Q: Which surface of the target does this binder cover?

A: The target is a CheY-like chemotaxis protein from Sphingomonas. The 68-residue minibinder covers a helix bearing glutamates and hydrophobic side chains, plus a neighbouring proline-containing stretch. All structures and binding outcomes here are computed predictions, not measurements.

Q: Here is the target: MLVVDDEIEIVEELCELLTAFGHRAHGAHCVPQALEFLGRGTFVATIISDFRMPGPSGLDLLRSCRASEFDSHRTCRFYLMTGQTDLTDAALQELAQGGACVIGKPVGPKTLLSLVAGDPGE

And the starting binder: SLDVALVISTAERTLRRMERQGKRELAREHRALIKELTSLKNRGVSPDSPETIDTAEKIMDVFFRYIA

Predicted starting complex, target first:
Amino acid sequence: MLVVDDEIEIVEELCELLTAFGHRAHGAHCVPQALEFLGRGTFVATIISDFRMPGPSGLDLLRSCRASEFDSHRTCRFYLMTGQTDLTDAALQELAQGGACVIGKPVGPKTLLSLVAGDPGE
Amino acid sequence: SLDVALVISTAERTLRRMERQGKRELAREHRALIKELTSLKNRGVSPDSPETIDTAEKIMDVFFRYIA
């Protein structure tokens, strides 16, 4: 799993807790760092990204992942965390067409753990 | 199985931040759970025990309330 959120300490602690529960988790604090990680060819079955970040957004990340010719990541599960006021109808339609799922904030631990349970633990 | 030492070390780091930010109620809850989990570990209670897993899940719950 790749977790993308601009709050560096929160991402680190979340990934440590997921690891402690036996899940493989990696963090990125911006879209360029996320794309650099994905470009290394490490398999990622699931991406969870915040929508609002300084610079490129979680929607920009989705666009890059779907436009990429990376065989291992073009079809990864993509979850976007957002508040209800973050998205227009046009953005919601683009997310759905890109195969992204929208998750309302706050995200509970049971919800997050269920998303990682779909990850085969690579 | 659950990596209890990693839960404790991570939660202690979050607790320090909660304290610096004046999050008194969350810090109190987190501290109590860290103390309970540390006691279970030091007494040799299995990482797979319901008590250990339940306490670690409660730490996760406090963490998510903190970052919400």
């Amino acid at each position: 799993m790749l977790v993308v959120d601009d709050e560096i300490e929160i991402v680190e602690e979340l990934c440590e807790l997921l690891t402690a529960f036996g899940h493989r988790a990696h963090g990125a604090h911006c879209v360029p760092q996320a794309l650099e990680f994905l470009g290394r060819g490490t398999f990622v079955a699931t991406i969870i990204s915040d929508f609002r970040m300084p610079g490129p957004s979680g929607l920009d990340l989705l666009r890059s992942c779907r436009a990429s010719e990376f065989d291992s990541h073009r079809t990864c599960r993509f979850y976007l965390m957002t508040g209800q006021t973050d998205l227009t109808d046009a953005a919601l339609q683009e997310l759905a067409q890109g195969g992204a799922c929208v998750i309302g904030k706050p995200v509970g631990p049971k919800t997050l753990l269920s998303l990682v349970a779909g990850d085969p633990g690579e | 199985s659950l990596d209890v030492a990693l839960v404790i070390s991570t939660a202690e780091r979050t607790l320090r931040r909660m304290e610096r930010q004046g999050k008194r109620e969350l810090a109190r809850e987190h501290r109590a759970l860290i103390k309970e989990l540390t006691s279970l570990k030091n007494r040799g209670v299995s990482p797979d025990s319901p008590e250990t897993i339940d306490t670690a899940e409660k730490i996760m719950d406090v963490f998510f309330r903190y970052i919400a």

Taking the best design so far as the baseline, what is the predicted consequence of the binder substitutions Leu6Tyr and Tyr66Trp?

A: Greatly reduced binding is predicted. Leu6, in binder helix 1, originally rests against target Glu16, Thr19 and Ala20, while Tyr66 in helix 3 grazes target Ile10. The mutant cannot be placed reliably, so contacts cannot explain the loss.

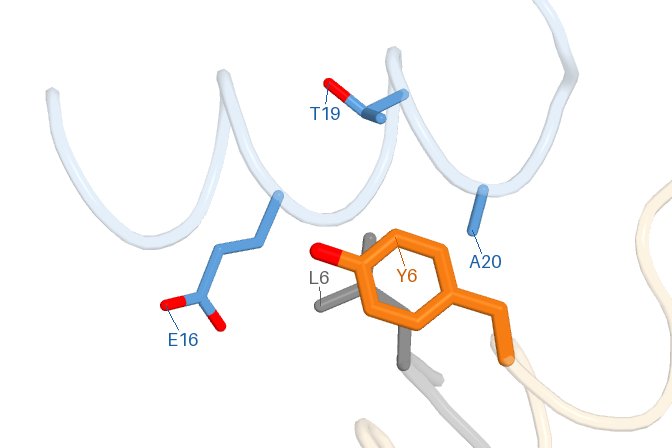
Leu6Tyr beside target Glu16, Thr19 and Ala20, with the old side chain gray, the new orange and target residues blue. Only one of the repeated predictions is pictured each time, with dashes for its possible hydrogen bonds; only those that persist from model to model count as bonds in the text.

Q: What is your best estimate for Thr10Ser with Arg17Lys?

A: It weakens binding, by this estimate. These helix 1 positions keep their hydrogen bond and salt bridges, but lose their close packing with target Glu9, Glu13, Glu16 and Leu17. Binder Ala68 also leaves target Pro106. Polar pairing alone may be insufficient.

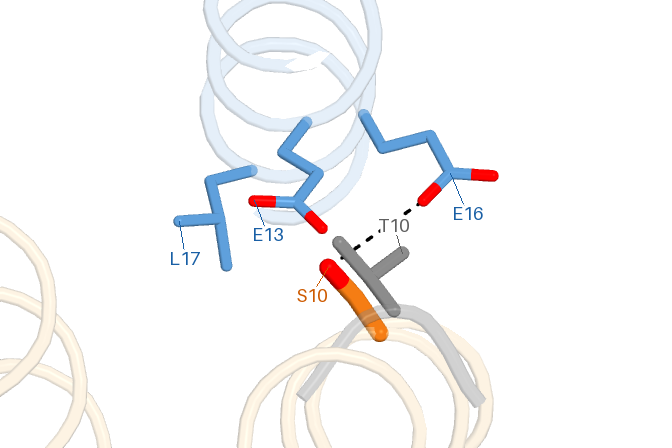
Thr10Ser with target Glu13, Glu16 and Leu17.

Q: Does Glu57Leu change predicted binding?

A: Yes, it brings a large predicted gain and becomes the baseline. In helix 3, Leu57 keeps the contact with target Phe21 and adds target Lys110. Binder Leu2 gains target Ala20, while binder Phe64 loses target Gly108. Leucine probably suits the aromatic ring better than a charged carboxylate does.

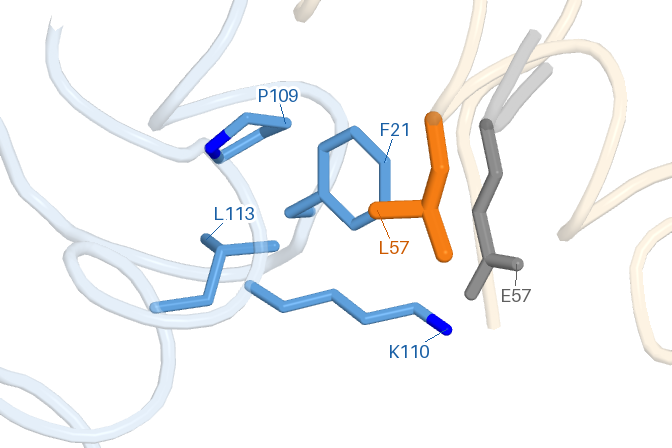
Glu57Leu with target Phe21, Pro109, Lys110 and Leu113.

Q: Would Met60Phe make a stronger or weaker candidate?

A: Much weaker, the prediction suggests. Met60 in helix 3 sits among target Leu17, Phe21 and Pro109, and phenylalanine additionally reaches target Leu14, Leu18 and Leu113. Binder Leu2 loses target Ala20. Perhaps the rigid ring crowds a site that flexible methionine fits.

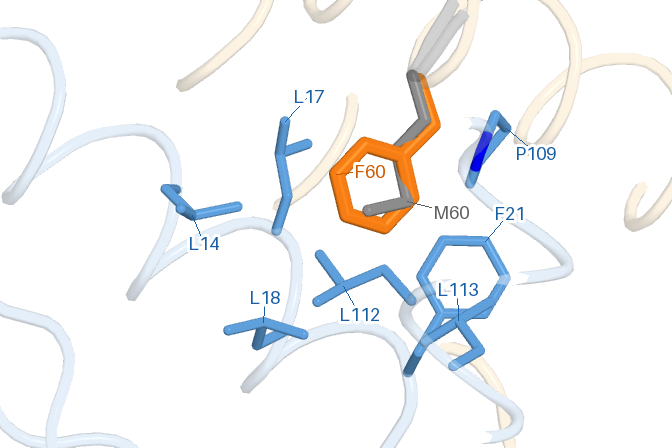
Met60Phe amid target Leu14, Leu17, Leu18, Phe21, Pro109 and Leu113.

Q: Estimate whether Ala56Gly improves, impairs or maintains binding.

A: It is expected to maintain it. Removing this helix 3 methyl group leaves only a faint contact with target Phe21, suggesting that it contributes little. Level results like this leave the baseline unchanged.

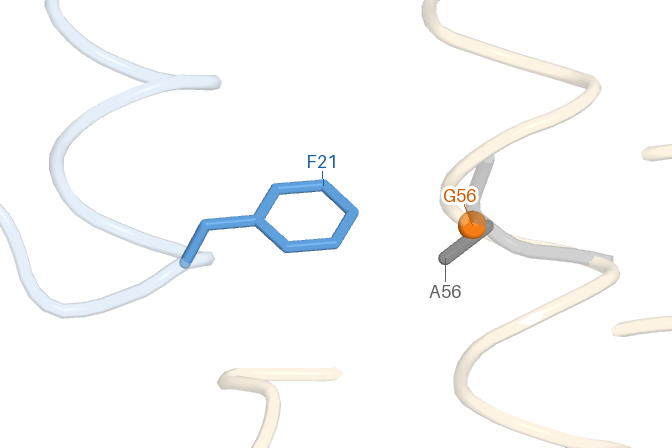
Ala56Gly beside target Phe21.

Q: True or false: Leu6Ala with Leu57Tyr matches the baseline's predicted binding.

A: False; predicted binding is far poorer. Ala6 loses target Glu16 and Thr19 and only skims Ala20, while Tyr57 adds target Leu113. Binder Leu2 loses target Ala20, and binder Arg17 its salt bridge to target Glu9. Lost packing or added bulk could be responsible.

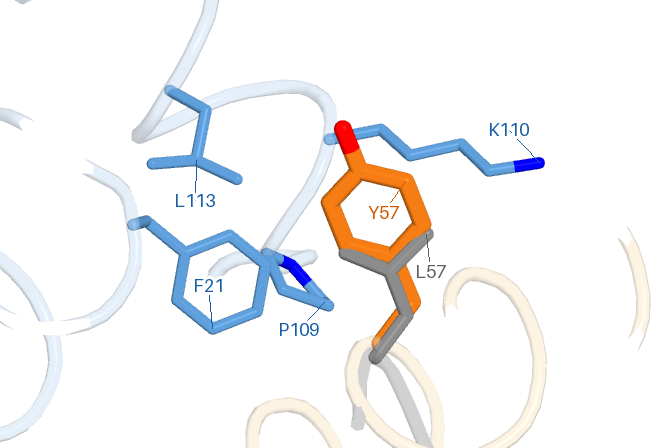
Leu57Tyr with target Phe21, Pro109, Lys110 and Leu113.

Q: Summarise the expected effect of Lys35Arg with Glu36Arg.

A: Essentially unaltered binding is predicted. Neither helix 2 position holds a lasting contact with the target, before or after, which probably explains why even a charge reversal is tolerated.

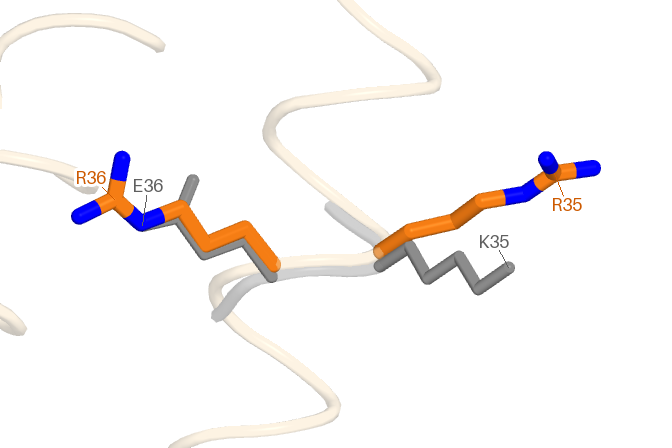
Lys35Arg and Glu36Arg, with no target residue near enough to draw.

Q: What is your estimate for Leu2Tyr with Asp3Tyr?

A: It weakens binding sharply, by this estimate. In the binder's opening loop, position 2 lets go of target Ala20 and Phe21. Position 3 still touches target Ala20 but loses their backbone hydrogen bond. The rings may unseat the loop, although binder Val7 gains contact with target Leu17.

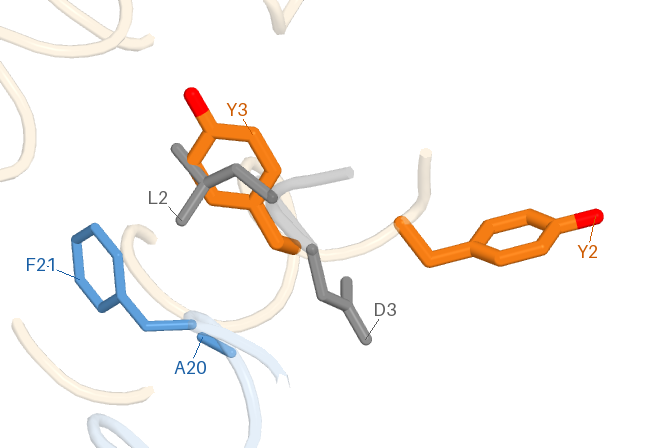
Leu2Tyr and Asp3Tyr with target Ala20 and Phe21.

Q: Is there a predicted cost or gain from Asp61Glu with Phe63Tyr?

A: Neither; modelled binding holds. In helix 3, position 61 stays against target Pro109. Tyr63 keeps the ring's contacts with target Glu13, Leu14 and Leu17 and adds a hydrogen bond to that glutamate, without evident benefit.

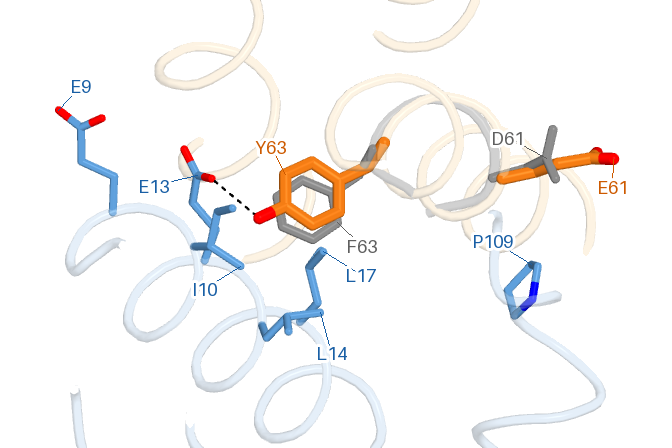
Phe63Tyr and Asp61Glu with target Glu13, Leu14, Leu17 and Pro109.

Q: Would Asp61Ser be stronger or weaker?

A: Neither; the prediction is about equivalent. Serine still meets target Pro109, so a charge here seems unnecessary. Binder Arg17 loses its salt bridge to target Glu9, apparently at little cost.

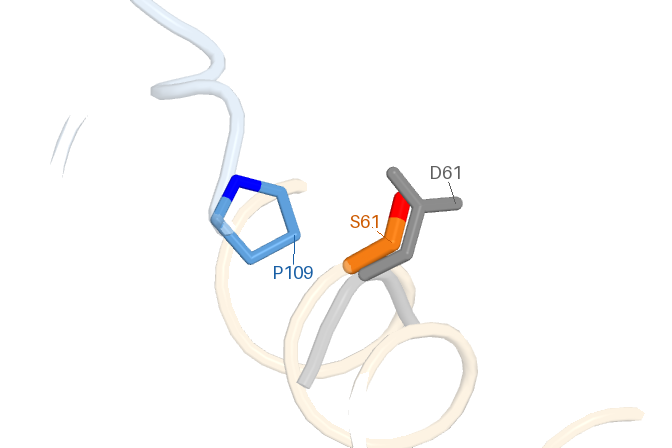
Asp61Ser beside target Pro109.

Q: How is Arg17Tyr expected to affect binding?

A: It is predicted to impair it severely. Tyrosine still lies against target Glu9 and Glu13 but cannot form arginine's salt bridges. This acidic patch probably needs a positive partner, though the earlier lysine mutant suggests that charge may not be everything.

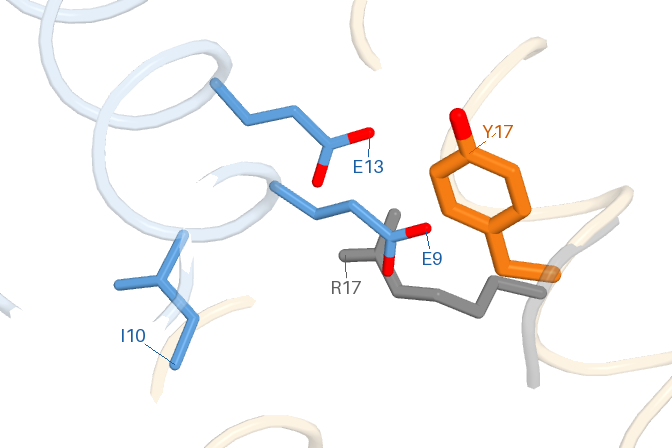
Arg17Tyr with target Glu9, Ile10 and Glu13.

Q: True or false: Val7Ala changes predicted binding.

A: False; it is predicted to bind about as well. Either side chain at this helix 1 position merely brushes target Leu17 and Ala20, so there seems little to lose.

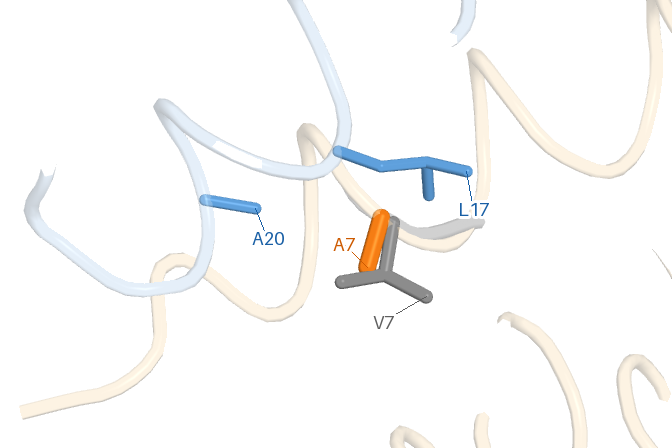
Val7Ala with target Leu17 and Ala20.

Q: What is the predicted consequence of Phe64Leu with Ile67Ala?

A: Enhanced binding is predicted, and both helix 3 substitutions join Leu57 in the baseline. Leu64 keeps target Val107, Pro109 and Leu112 but gives up Leu14, and Ala67 still touches target Ile10. Binder Phe63 and Tyr66 now also engage target Ile10, and binder Met60 reaches target Leu113, though binder Leu2 loses target Ala20. Smaller side chains may let the helix settle better, but neither substitution can be credited alone.

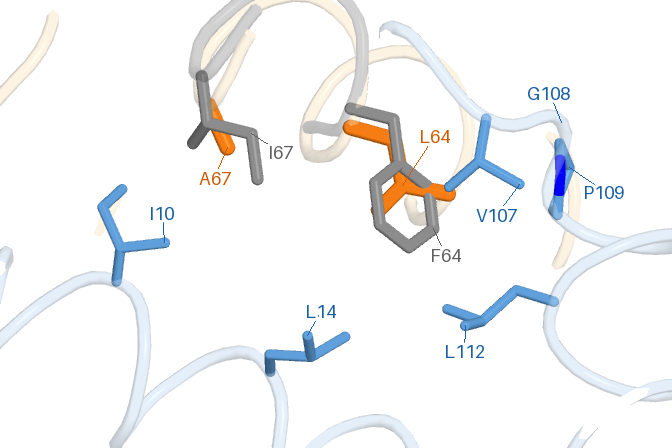
Phe64Leu and Ile67Ala with target Ile10, Leu14, Val107, Pro109 and Leu112.

Q: What is your best estimate for Ala56Tyr?

A: It preserves binding, by this estimate. Tyrosine retains target Phe21 and hydrogen-bonds to the backbone of target Leu17. Among other shifts, however, binder Leu57 and Met60 both lose target Phe21, so gains and losses may cancel.

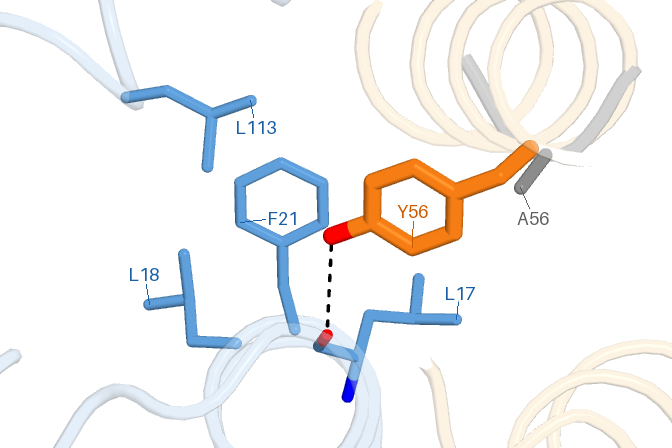
Ala56Tyr with target Leu17, Leu18, Phe21 and Leu113.

Q: Does Phe63Arg change predicted binding?

A: Yes, the predicted loss is large. Arginine forms salt bridges with target Glu13 and Glu16 but abandons target Ile10, Leu14 and Leu17. Binder Thr10 also loses its hydrogen bond to target Glu16. The new charge pairs apparently cannot replace the ring's hydrophobic fit.

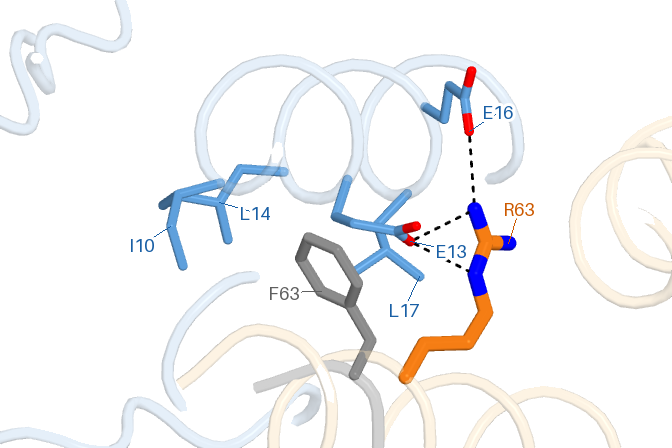
Phe63Arg with target Ile10, Glu13, Leu14, Glu16 and Leu17.

Q: Would Arg24His make a stronger or weaker candidate?

A: Neither; it is predicted to be about equivalent. Both residues at this helix 2 position lack a stable target contact. Binder Leu64 loses target Val107 without apparent penalty.

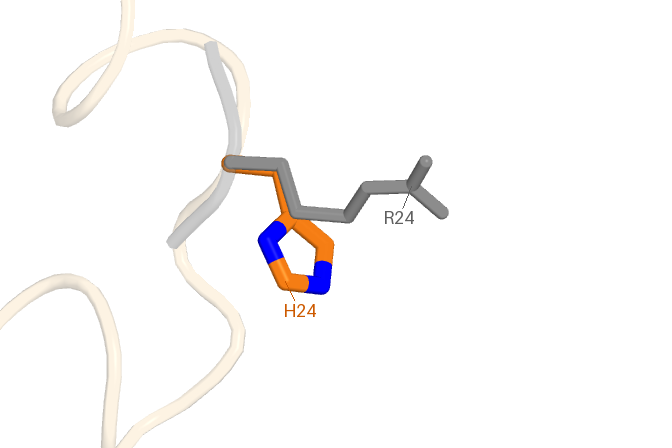
Arg24His, with no target residue near enough to draw.

Q: Estimate the effect of Asp3Gln with Leu6Ile.

A: The pair is expected to maintain binding. Gln3 keeps the backbone hydrogen bond to target Ala20 and adds a bond to the backbone of target Thr19. Ile6 loses that threonine but retains target Glu16 and Ala20, while binder Leu64 loses target Val107. The exchange appears even.

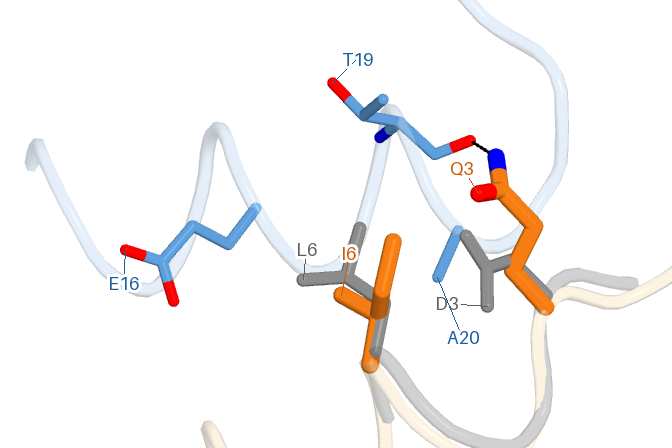
Leu6Ile and Asp3Gln with target Glu16, Thr19 and Ala20.

Q: True or false: Leu6Met matches the baseline's predicted binding.

A: True; modelled binding is about the same. Methionine covers target Glu16, Thr19 and Ala20 as leucine does, probably because it is similarly sized and nonpolar.

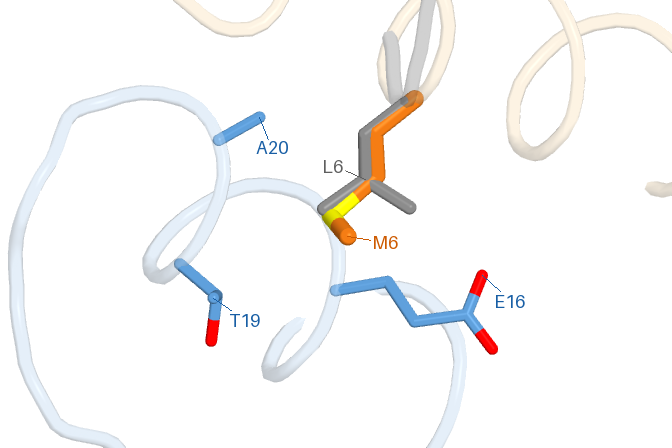
Leu6Met with target Glu16, Thr19 and Ala20.

Q: Which design comes out best overall?

A: The one carrying Glu57Leu, Phe64Leu and Ile67Ala. It is predicted to bind far better than the start, with a confidently modelled interface.

Its sequence is: SLDVALVISTAERTLRRMERQGKRELAREHRALIKELTSLKNRGVSPDSPETIDTALKIMDVFLRYAA

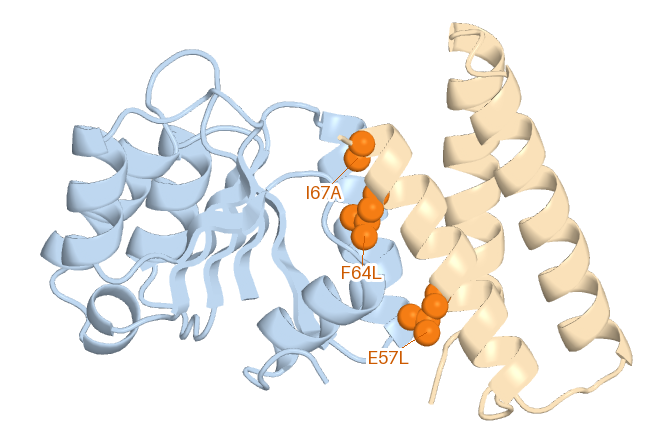
The final complex, with the target pale blue, the binder pale orange and side chains that differ from the start as orange spheres.

Q: What does this target want from a binder?

A: The predictions favor a hydrophobic face on binder helix 3: leucine at 57 beside target Phe21, methionine at 60, an aromatic ring at 63, and the smaller Leu64 and Ala67 together. On helix 1, they favor a medium nonpolar side chain at 6, with Thr10 and positively charged Arg17 facing the target's glutamates. Binder Arg13 and Thr14 also bond to those glutamates, though neither is varied. The opening loop is best kept against target Ala20 and Phe21.

Binder positions 7, 56 and 61 and the helix 2 sites tolerate the substitutions tried. The predictions argue against phenylalanine at 60, arginine at 63, tyrosine at 17 and paired tyrosines at 2 and 3. Tyrosine or alanine at 6 is also suspect, though each appears only alongside another substitution.